The target, nitrogen regulatory protein P-II from Treponema (possibly one domain of it), has this sequence: MFRAEIIANNSVQDDIIEVLEENIPGILYTIQPLAHGRGGNDYKLGSGTWPETNFILVSYIDDEDKDSVRAIIAAVKKRFPDEGIKLFFVRAED
The binder, a nanobody, starts from this sequence: DVQLQESGGGLVQAGGSLRLSCAASGSISDYIIMGWWRQAPGKEREFVARIIIGSGTYLADSVKGRFTISIDSAENTLALQMNRLKPEDTAVYYCFALLDRSYWGQGTQVTVSS

The two are predicted to dock like this:
């Protein structure tokens, strides 16, 4: 199994969740809805100067869903090409 | 904008076969996922099969060994071959495409009588 980790701007959270749920029915996930961070040449700190924030989505998926999650995130990146959307997989055991 | 048109639905007896087709308005090589979903009356839409373009095919457990999904790139169509149909397969079948967002066809009715 894999742990899928998605880190993205909160502005695209609903879009990511929608495509995940449409394409992987019954997908289970946990969201940390407020995260601060630095990426590239910008910051997401929830402040007056840097008002944007990130979320972190974690989902433990079967091996056969890994390529589907990758494809789903690729689609969301096409819709939001200027958004920093990061996807990581970590091999996991329960 | 992507347009999807299903065909091939109908009435069939249990144990029979049907082949659904989906014509796509855009080039299938530009898509990320194509697939089939179904919805029976009073139930939520459920996954049937998908192709991740350039990768592989995935089928729901309930249809593995009975259904086959394929793409004809020359005809720019998606197909679902449904064999050994059961009354439980009765539903409206929707063609689905993922590019930048999800696109859905209008659906085609499949009815499997006992």
């Amino acid at each position: 199994m894999f742990r899928a980790e998605i880190i993205a701007n909160n502005s695209v959270q609903d879009d990511i969740i929608e495509v995940l749920e449409e394409n992987i029915p019954g997908i289970l996930y946990t969201i940390q809805p407020l995260a601060h961070g630095r990426g590239g040449n910008d910051y997401k700190l929830g402040s007056g100067t840097w008002p944007e924030t990130n979320f972190i989505l974690v989902s433990y998926i079967d091996d056969e869903d890994k390529d589907s999650v990758r494809a789903i995130i690729a689609a969301v990146k096409k819709r939001f090409p200027d958004e920093g959307i990061k996807l990581f997989f970590v091999r996991a055991e329960d | 904008d992507v347009q999807l048109q299903e065909s091939g639905g109908g009435l069939v007896q249990a144990g029979g076969s049907l082949r659904l087709s989906c014509a796509a308005s855009g080039s299938i090589s530009d898509y990320i996922i194509m697939g089939w979903w179904r919805q029976a009356p009073g139930k939520e839409r459920e996954f049937v099969a998908r192709i991740i373009i350039g990768s592989g095919t995935y089928l729901a457990d309930s249809v593995k060994g009975r259904f086959t999904i394929s793409i004809d790139s020359a005809e720019n169509t998606l197909a679902l071959q449904m064999n050994r149909l059961k009354p439980e397969d009765t539903a409206v079948y929707y063609c689905f495409a993922l590019l930048d967002r999800s696109y859905w066809g209008q659906g085609t009715q499949v009815t499997v009588s006992s």

P-II proteins are widespread signalling proteins that help cells match their metabolism to nitrogen supply. Every structure and outcome here is a computer model's prediction, and no experiment has tested any of them. Residue numbers simply count along each chain as shown, so the nanobody's do not follow an antibody numbering scheme.

The starting binder lies against helical parts of the target and a short loop at P25. The site has three kinds of surface. One is greasy and finely stepped: the binder's L98 packs against the target's V19, I72 and A75, while the binder's I32 and I33 rest on the alanines around A71. One is acidic: the binder's Y58 hydrogen-bonds to the target's D67, its K64 pairs with E64, and its S102 hydrogen-bonds to E22. One is basic: the target's K78 and R79 sit beside the binder's L99, D100 and R101. Near the middle, the side chain of the binder's R50 hydrogen-bonds to the backbone of the target's N23, and the binder's W37 and F47 cover the area around P25.

Problem: The first variant makes the swap D to E at position 100, in CDR3. The binder's D100 packs against the target's K78 and R79. What does the swap do to the predicted strength of the complex?

Solution: Nothing notable is predicted, and the incumbent stays. E100 packs against the same two basic residues. The likely reason is that the swap keeps the negative charge and adds only a little length.

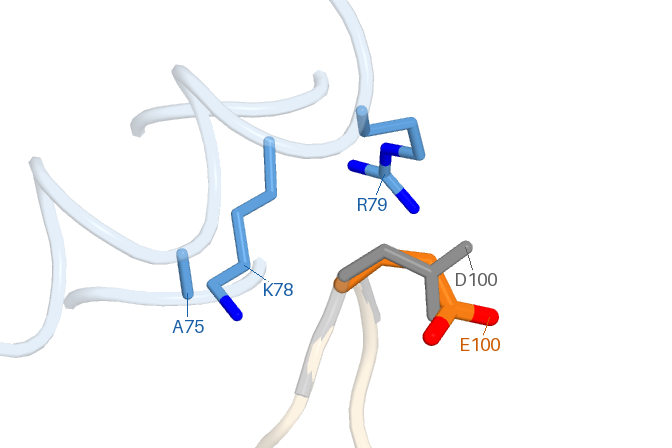
D100E in close-up, with the old side chain in gray, the new one in orange and the target's A75, K78 and R79 in blue. Each close-up shows one of several predicted models, with close polar atoms joined by dashes; the description keeps to bonds found in a majority of the models.

Problem: Next comes R to G at position 50, in CDR2. R50's side chain hydrogen-bonds to the backbone of the target's N23 and packs against that residue. Does the swap compromise predicted binding relative to the incumbent?

Solution: Yes, by a large margin, so the incumbent stays. The model finds no placement it trusts, which means G50's contacts can't be read. Glycine has no side chain to replace what arginine offers N23, and that probably matters here.

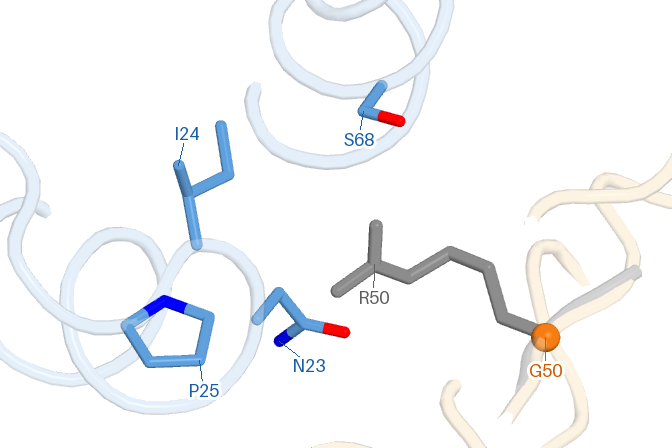
R50G laid onto the earlier design's pose, with the target's N23, I24, P25 and S68.

Problem: This variant swaps L to W at position 98, in CDR3. The binder's L98 packs against the target's V19, I72 and A75. Does the swap strengthen the predicted binding of the binder to the target?

Solution: No, binding is predicted to get far weaker, and the incumbent stays. Again the model gives no reliable pose. Tryptophan is much bulkier than leucine, so it may simply be too large for the space L98 fills.

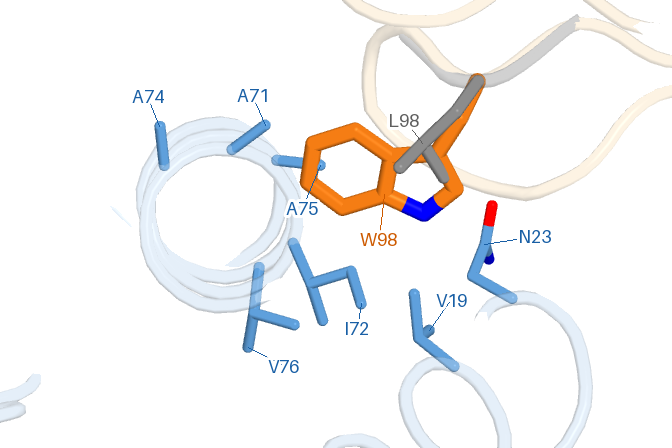
L98W laid onto the earlier design's pose, with the target's V19, N23, A71, I72, A74, A75 and V76.

Problem: Now S becomes M at position 102, in CDR3. S102 hydrogen-bonds to the target's E22. What does the swap do to the predicted strength of the complex?

Solution: It strengthens it, and S102M becomes part of the incumbent. M102 gives up the hydrogen bond but packs against the target's E22 and N23. Elsewhere, the binder's R50 gains a salt bridge with D65 and a hydrogen bond to S68, and W37's side chain bonds to the backbone of E22. A few packing contacts go, including F96 on N23. The larger, greasier side chain probably helps by covering more of the target.

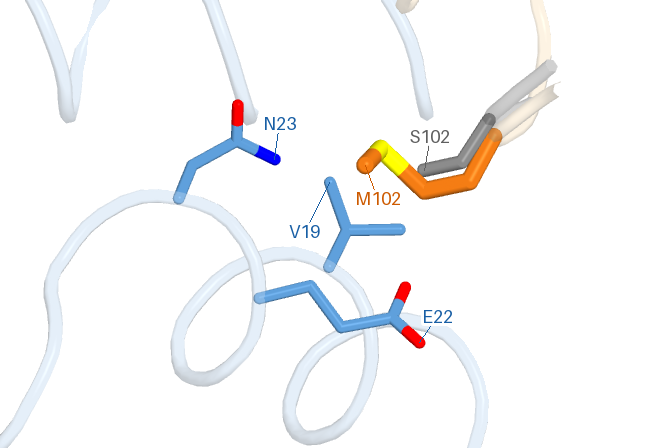
S102M in close-up, with the target's V19, E22 and N23.

Problem: The next variant swaps S to V at position 55, in CDR2. In the incumbent, S55 only grazes the target's D67. Does the swap compromise predicted binding relative to the incumbent?

Solution: Yes, it is predicted to weaken binding, and S55 is kept. V55 packs more fully against D67, yet the extra contact brings no benefit. A greasy side chain can't satisfy a charged aspartate, which may be why. The binder's R101 also loses its packing on R79.

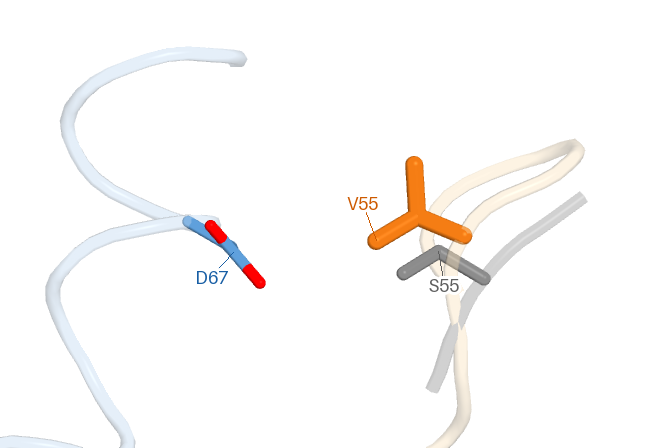
S55V in close-up, with the target's D67.

Problem: Here F becomes S at position 96, in CDR3. F96 has only a slight contact with the target's N23. Does the swap strengthen the predicted binding of the binder to the target?

Solution: No, binding is predicted to get far weaker, and F96 stays. S96 has no lasting contact with the target, and the binder's W37 loses its hydrogen bond to the backbone of E22. These small losses don't account for so large a drop. Perhaps the big aromatic ring matters mostly within the binder itself, which contacts with the target wouldn't show.

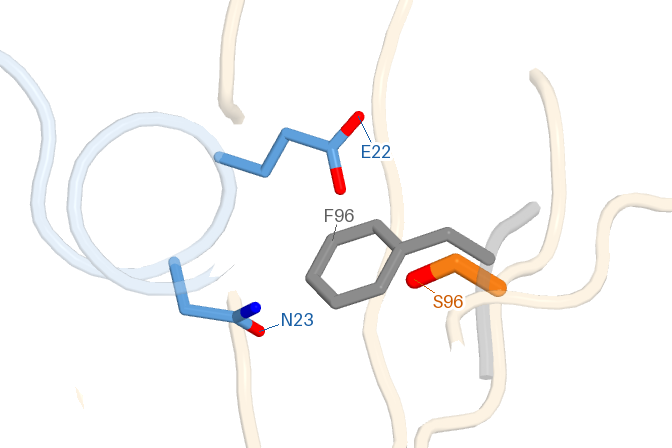
F96S in close-up, with the target's E22 and N23.

Problem: Two swaps arrive together: I to E at position 32, in CDR1, and L to Y at position 99, in CDR3. I32 packs against the target's A71, A75 and K78, while L99 only brushes A75 and K78. What does the pair do to the predicted strength of the complex?

Solution: It strengthens it, and both swaps join the incumbent. E32 packs against A71, A74, A75 and K78 and forms a salt bridge with K78. Y99 also packs on K78, and the backbone of the binder's D30 hydrogen-bonds to that lysine. An acid and an aromatic ring are both plausible neighbors for a lysine, but this variant can't say which swap deserves the credit.

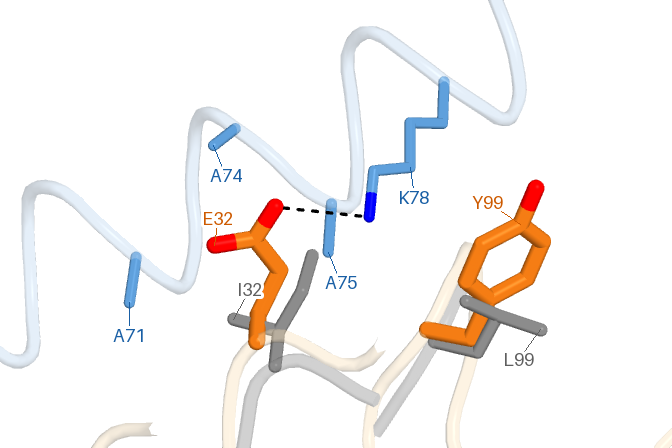
I32E and L99Y in close-up, with the target's A71, A74, A75 and K78.

Problem: This variant swaps S to L at position 29, in CDR1. S29 has no lasting contact with the target. Does the swap compromise predicted binding relative to the incumbent?

Solution: No, it is predicted to match it, and the incumbent stays as it is. L29 doesn't reach the target either. That probably explains why even a sizeable change in character, from small and polar to larger and greasy, makes no clear difference.

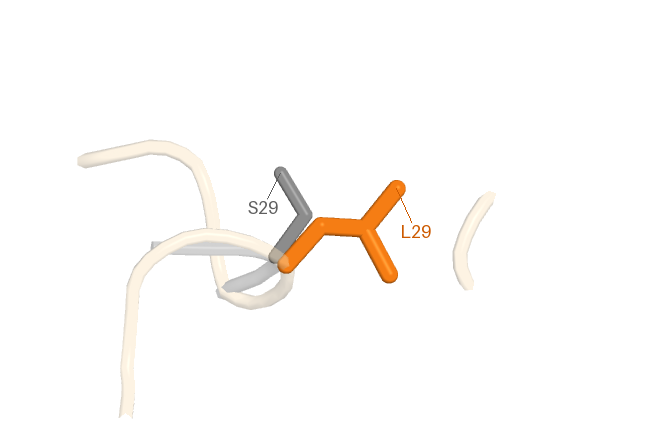
S29L in close-up, with no target residue near enough to be drawn.

Problem: Another pair follows: E to K at position 32 and S to L at position 55. E32 packs against the target's A71, A74, A75 and K78 and has a salt bridge with K78. S55 now hydrogen-bonds to D67. Does the pair strengthen the predicted binding of the binder to the target?

Solution: No, binding is predicted to get weaker, and neither swap is kept. K32 still packs on the three alanines but now puts a positive charge near the positive K78. L55 packs on D67 without the hydrogen bond, and D30's backbone bond to K78 is gone. Repulsion at K78 and a greasy residue beside D67 could each contribute, and the pair doesn't separate them.

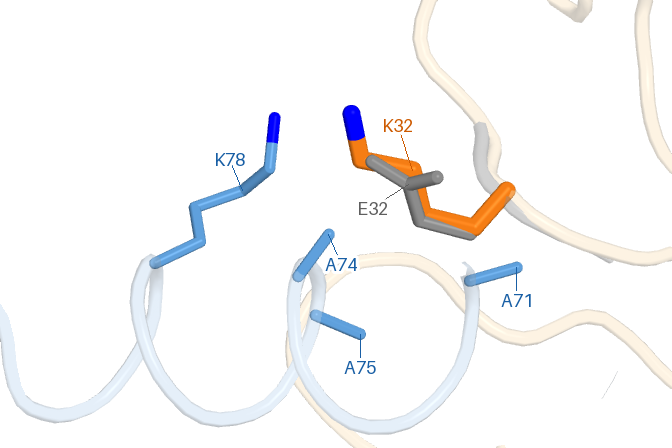
E32K in close-up, with the target's A71, A74, A75 and K78.

Problem: Position 50 changes from R to T. In the incumbent, R50's side chain hydrogen-bonds to the backbone of the target's N23 and to S68, and forms a salt bridge with D65. What does the swap do to the predicted strength of the complex?

Solution: It weakens it greatly, and R50 stays. The model can't place the variant with confidence, so there are no new contacts to read. Threonine is polar but short and uncharged, so it can't pair with D65 as arginine does.

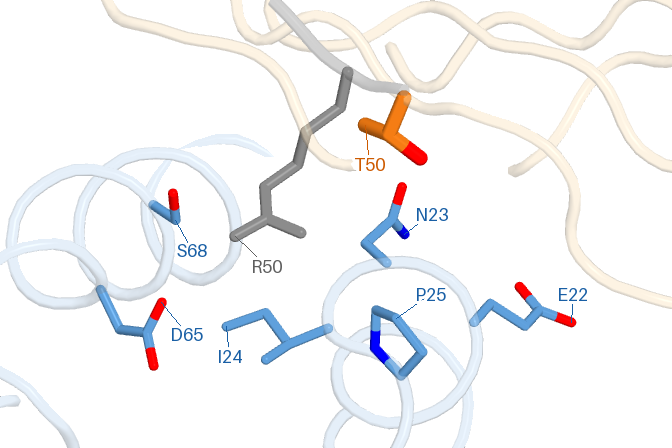
R50T in close-up, with the target's E22, N23, I24, P25, D65 and S68.

Problem: L to W at position 98 returns, this time on the current incumbent. L98 still packs against the target's V19, I72 and A75. Does the swap compromise predicted binding relative to the incumbent?

Solution: Yes, severely, and L98 stays. This time there is a pose to read, and the binder has shifted in it. W98 packs against V19, A75, V76, R79 and F80 but loses I72, while E32 loses its packing on A71 and A74. More contacts for one residue don't make a better complex here, probably because the bulky ring disturbs the fit around it.

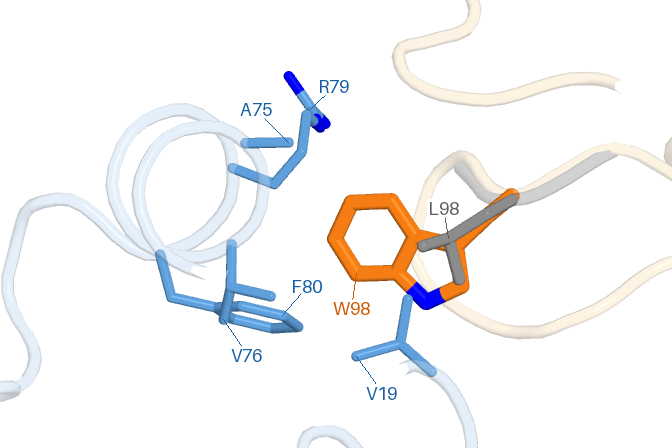
L98W in its new pose with the old binder laid onto it, and the target's V19, A75, V76, R79 and F80.

Problem: The next variant swaps I to V at position 52, in CDR2. I52 packs against the target's D67 and S68. Does the swap strengthen the predicted binding of the binder to the target?

Solution: Yes, it is predicted to strengthen binding, and V52 joins the incumbent. V52 packs against the same two residues, so the contacts don't explain the gain. Valine is slightly smaller, and a little less crowding is one possible reason.

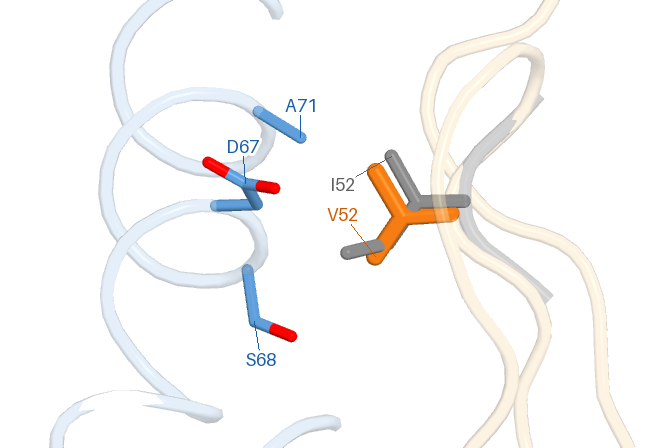
I52V in close-up, with the target's D67, S68 and A71.

Problem: Position 50 changes from R to L. R50 still holds N23, D65 and S68 through its hydrogen bonds and salt bridge, and packs on N23. What does the swap do to the predicted strength of the complex?

Solution: It weakens it greatly, and R50 stays. No trustworthy pose comes back. Leucine has some bulk but no charge or hydrogen-bonding group, so bulk alone is probably not enough at this spot.

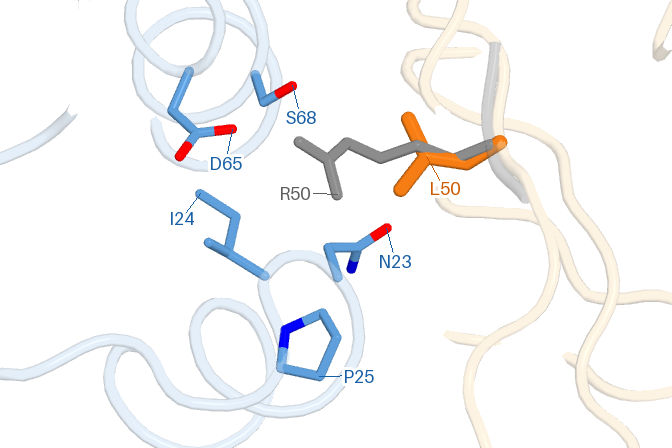
R50L laid onto the earlier design's pose, with the target's N23, I24, P25, D65 and S68.

Problem: Here E becomes Q at position 32. E32 packs against the target's A71, A74, A75 and K78 and pairs with K78. Does the swap compromise predicted binding relative to the incumbent?

Solution: No, it is predicted to match it, so the incumbent stays. Q32 keeps its packing on A71 and A75 but loses the salt bridge, and D30's backbone bond to K78 goes too. Glutamine is close to glutamate in size and still polar, which may be enough here. The charge pair with K78 seems to add little.

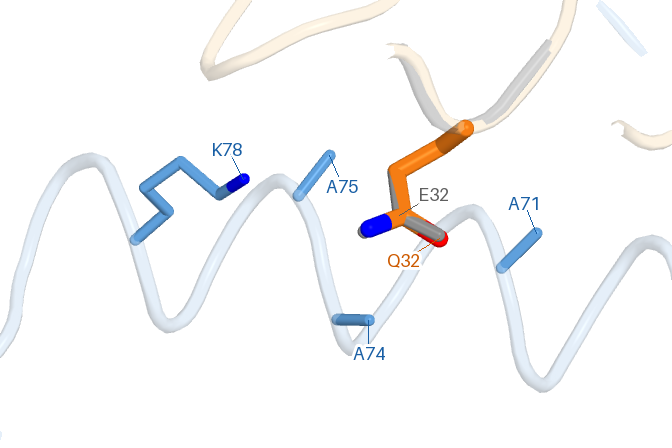
E32Q in close-up, with the target's A71, A74, A75 and K78.

Problem: Position 50 now goes from R to F, putting an aromatic ring where R50 bonds to N23, D65 and S68. Does the swap strengthen the predicted binding of the binder to the target?

Solution: No, binding is predicted to get far weaker, and R50 stays. The model offers no dependable pose. Phenylalanine is large but can't form a salt bridge with D65, which is the likely difficulty.

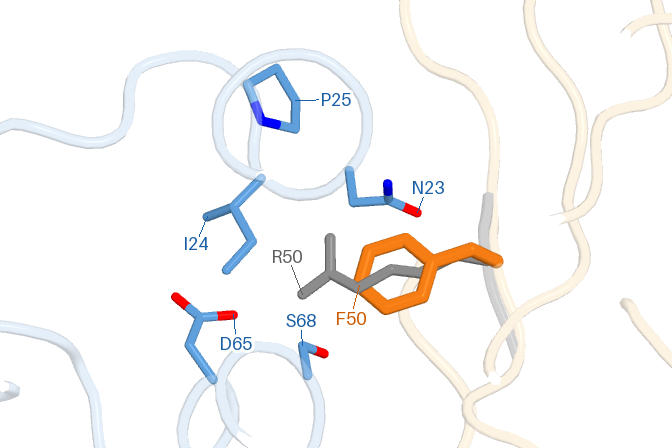
R50F laid onto the earlier design's pose, with the target's N23, I24, P25, D65 and S68.

Problem: R to L at position 50 is now paired with M to N at position 102. R50 has the same bonds as before, and M102 packs against the target's E22 and N23. What does the pair do to the predicted strength of the complex?

Solution: It weakens it greatly, and neither swap is kept. With no reliable pose, neither new residue's contacts can be read. R50L alone already brings a large predicted loss, so the pair says little about asparagine at 102.

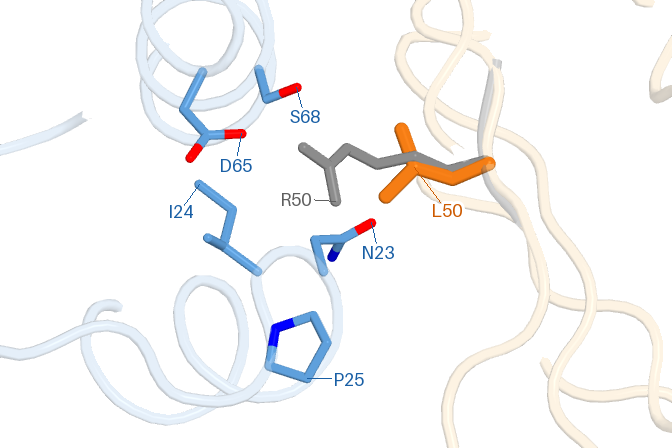
R50L, from the paired variant, laid onto the earlier design's pose, with the target's N23, I24, P25, D65 and S68.

Problem: This variant swaps I to A at position 33, in CDR1. I33 packs against the target's N23 and A71. Does the swap compromise predicted binding relative to the incumbent?

Solution: Yes, it is predicted to weaken binding, and I33 stays. A33 has no lasting contact with the target. L98 gains packing on A71 and Y58 gains a hydrogen bond to D67, but W37 loses its contacts with E22 and F47 loses its packing on P25. Alanine is probably too small to fill the space isoleucine leaves.

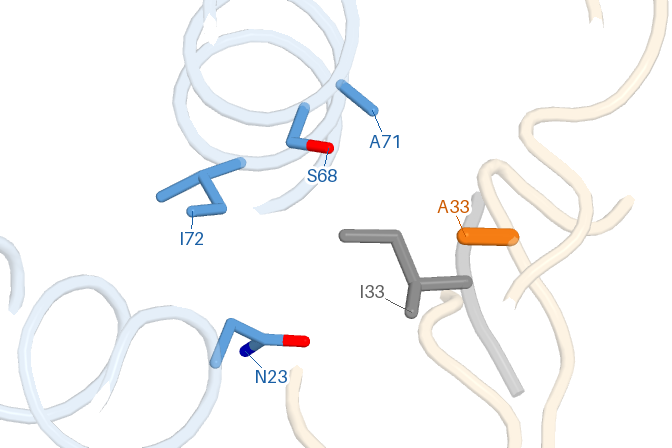
I33A in close-up, with the target's N23, S68, A71 and I72.

Problem: Position 98 changes from L to I. L98 packs against the target's V19, I72 and A75. Does the swap strengthen the predicted binding of the binder to the target?

Solution: No, binding is predicted to get far weaker, and L98 stays. I98 packs on N23 instead of the three residues leucine covers, and W37 loses its contacts with E22. The two side chains have the same atoms and similar greasiness, so the shape of the side chain is the likely issue.

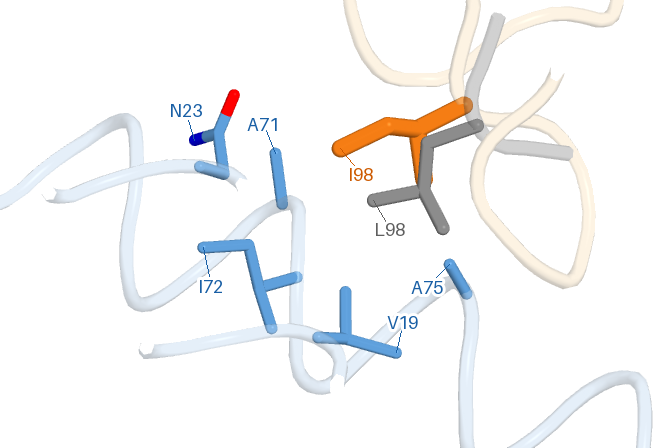
L98I in close-up, with the target's V19, N23, A71, I72 and A75.

Problem: Two swaps come together: I to T at position 33 and M to K at position 102. I33 packs against the target's N23 and A71, and M102 against E22 and N23. What does the pair do to the predicted strength of the complex?

Solution: It weakens it greatly, and neither swap is kept. T33 only skims N23 and A71. K102 packs on E22 and its side chain hydrogen-bonds to that residue's backbone, but W37 loses its own bond there. Threonine is less greasy than isoleucine, which may hurt at position 33, though the lysine's share can't be told apart.

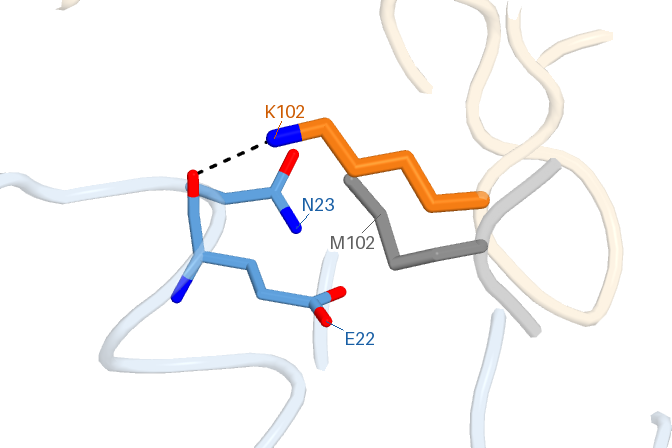
M102K in close-up, with the target's E22 and N23.

The best design overall is the variant that added I52V. It carries I32E, I52V, L99Y and S102M, and is predicted to be far better than the starting binder. Its sequence is: DVQLQESGGGLVQAGGSLRLSCAASGSISDYEIMGWWRQAPGKEREFVARIVIGSGTYLADSVKGRFTISIDSAENTLALQMNRLKPEDTAVYYCFALYDRMYWGQGTQVTVSS

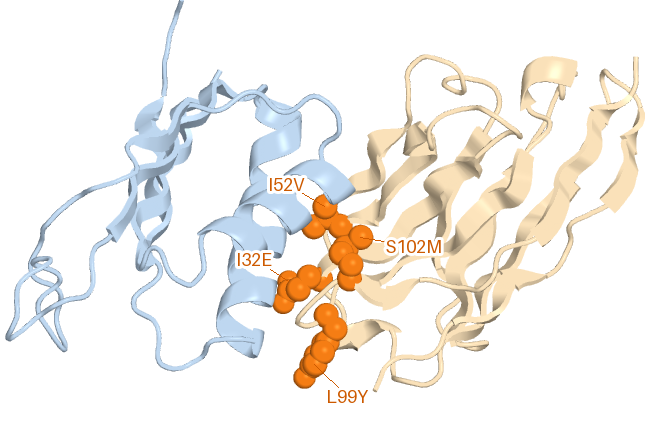
The whole final complex, with the target in pale blue, the binder in pale orange and the side chains that differ from the start as orange spheres.

What does this target want from a binder? The predictions favor, above all, an arginine at position 50, where it can reach the target's N23, D65 and S68. Glycine, threonine, leucine and phenylalanine all bring large predicted losses, so neither bulk nor modest polarity stands in for it. Position 98 is just as strict. It wants leucine against V19, I72 and A75, and both the larger tryptophan and the differently shaped isoleucine do far worse.

Around these two, position 33 favors a greasy side chain with some bulk. Alanine is worse, and threonine fails in company with another swap. Position 102 favors methionine over serine beside E22 and N23, while lysine and asparagine there have only been seen alongside other swaps. Position 52 favors valine over isoleucine, for reasons the contacts don't show. F96 is worth keeping even though it hardly meets the target.

Near the target's K78, glutamate and glutamine at position 32 do equally well, so a polar side chain seems to matter more than the charge. Lysine there looks unwise, though it was tried only with S55L. Tyrosine at 99 arrived with I32E, so its own value is unsettled. Position 100 accepts either acid beside K78 and R79, and position 29, out of reach of the target, tolerates leucine.

The predictions advise against greasy residues at position 55, next to D67. Valine is worse alone, and leucine is worse as part of a pair, so the small, polar serine is the safer choice. More broadly, they warn against judging a swap by how much it touches: V55 and W98 both gain contacts with the target, and both are predicted to bind less well.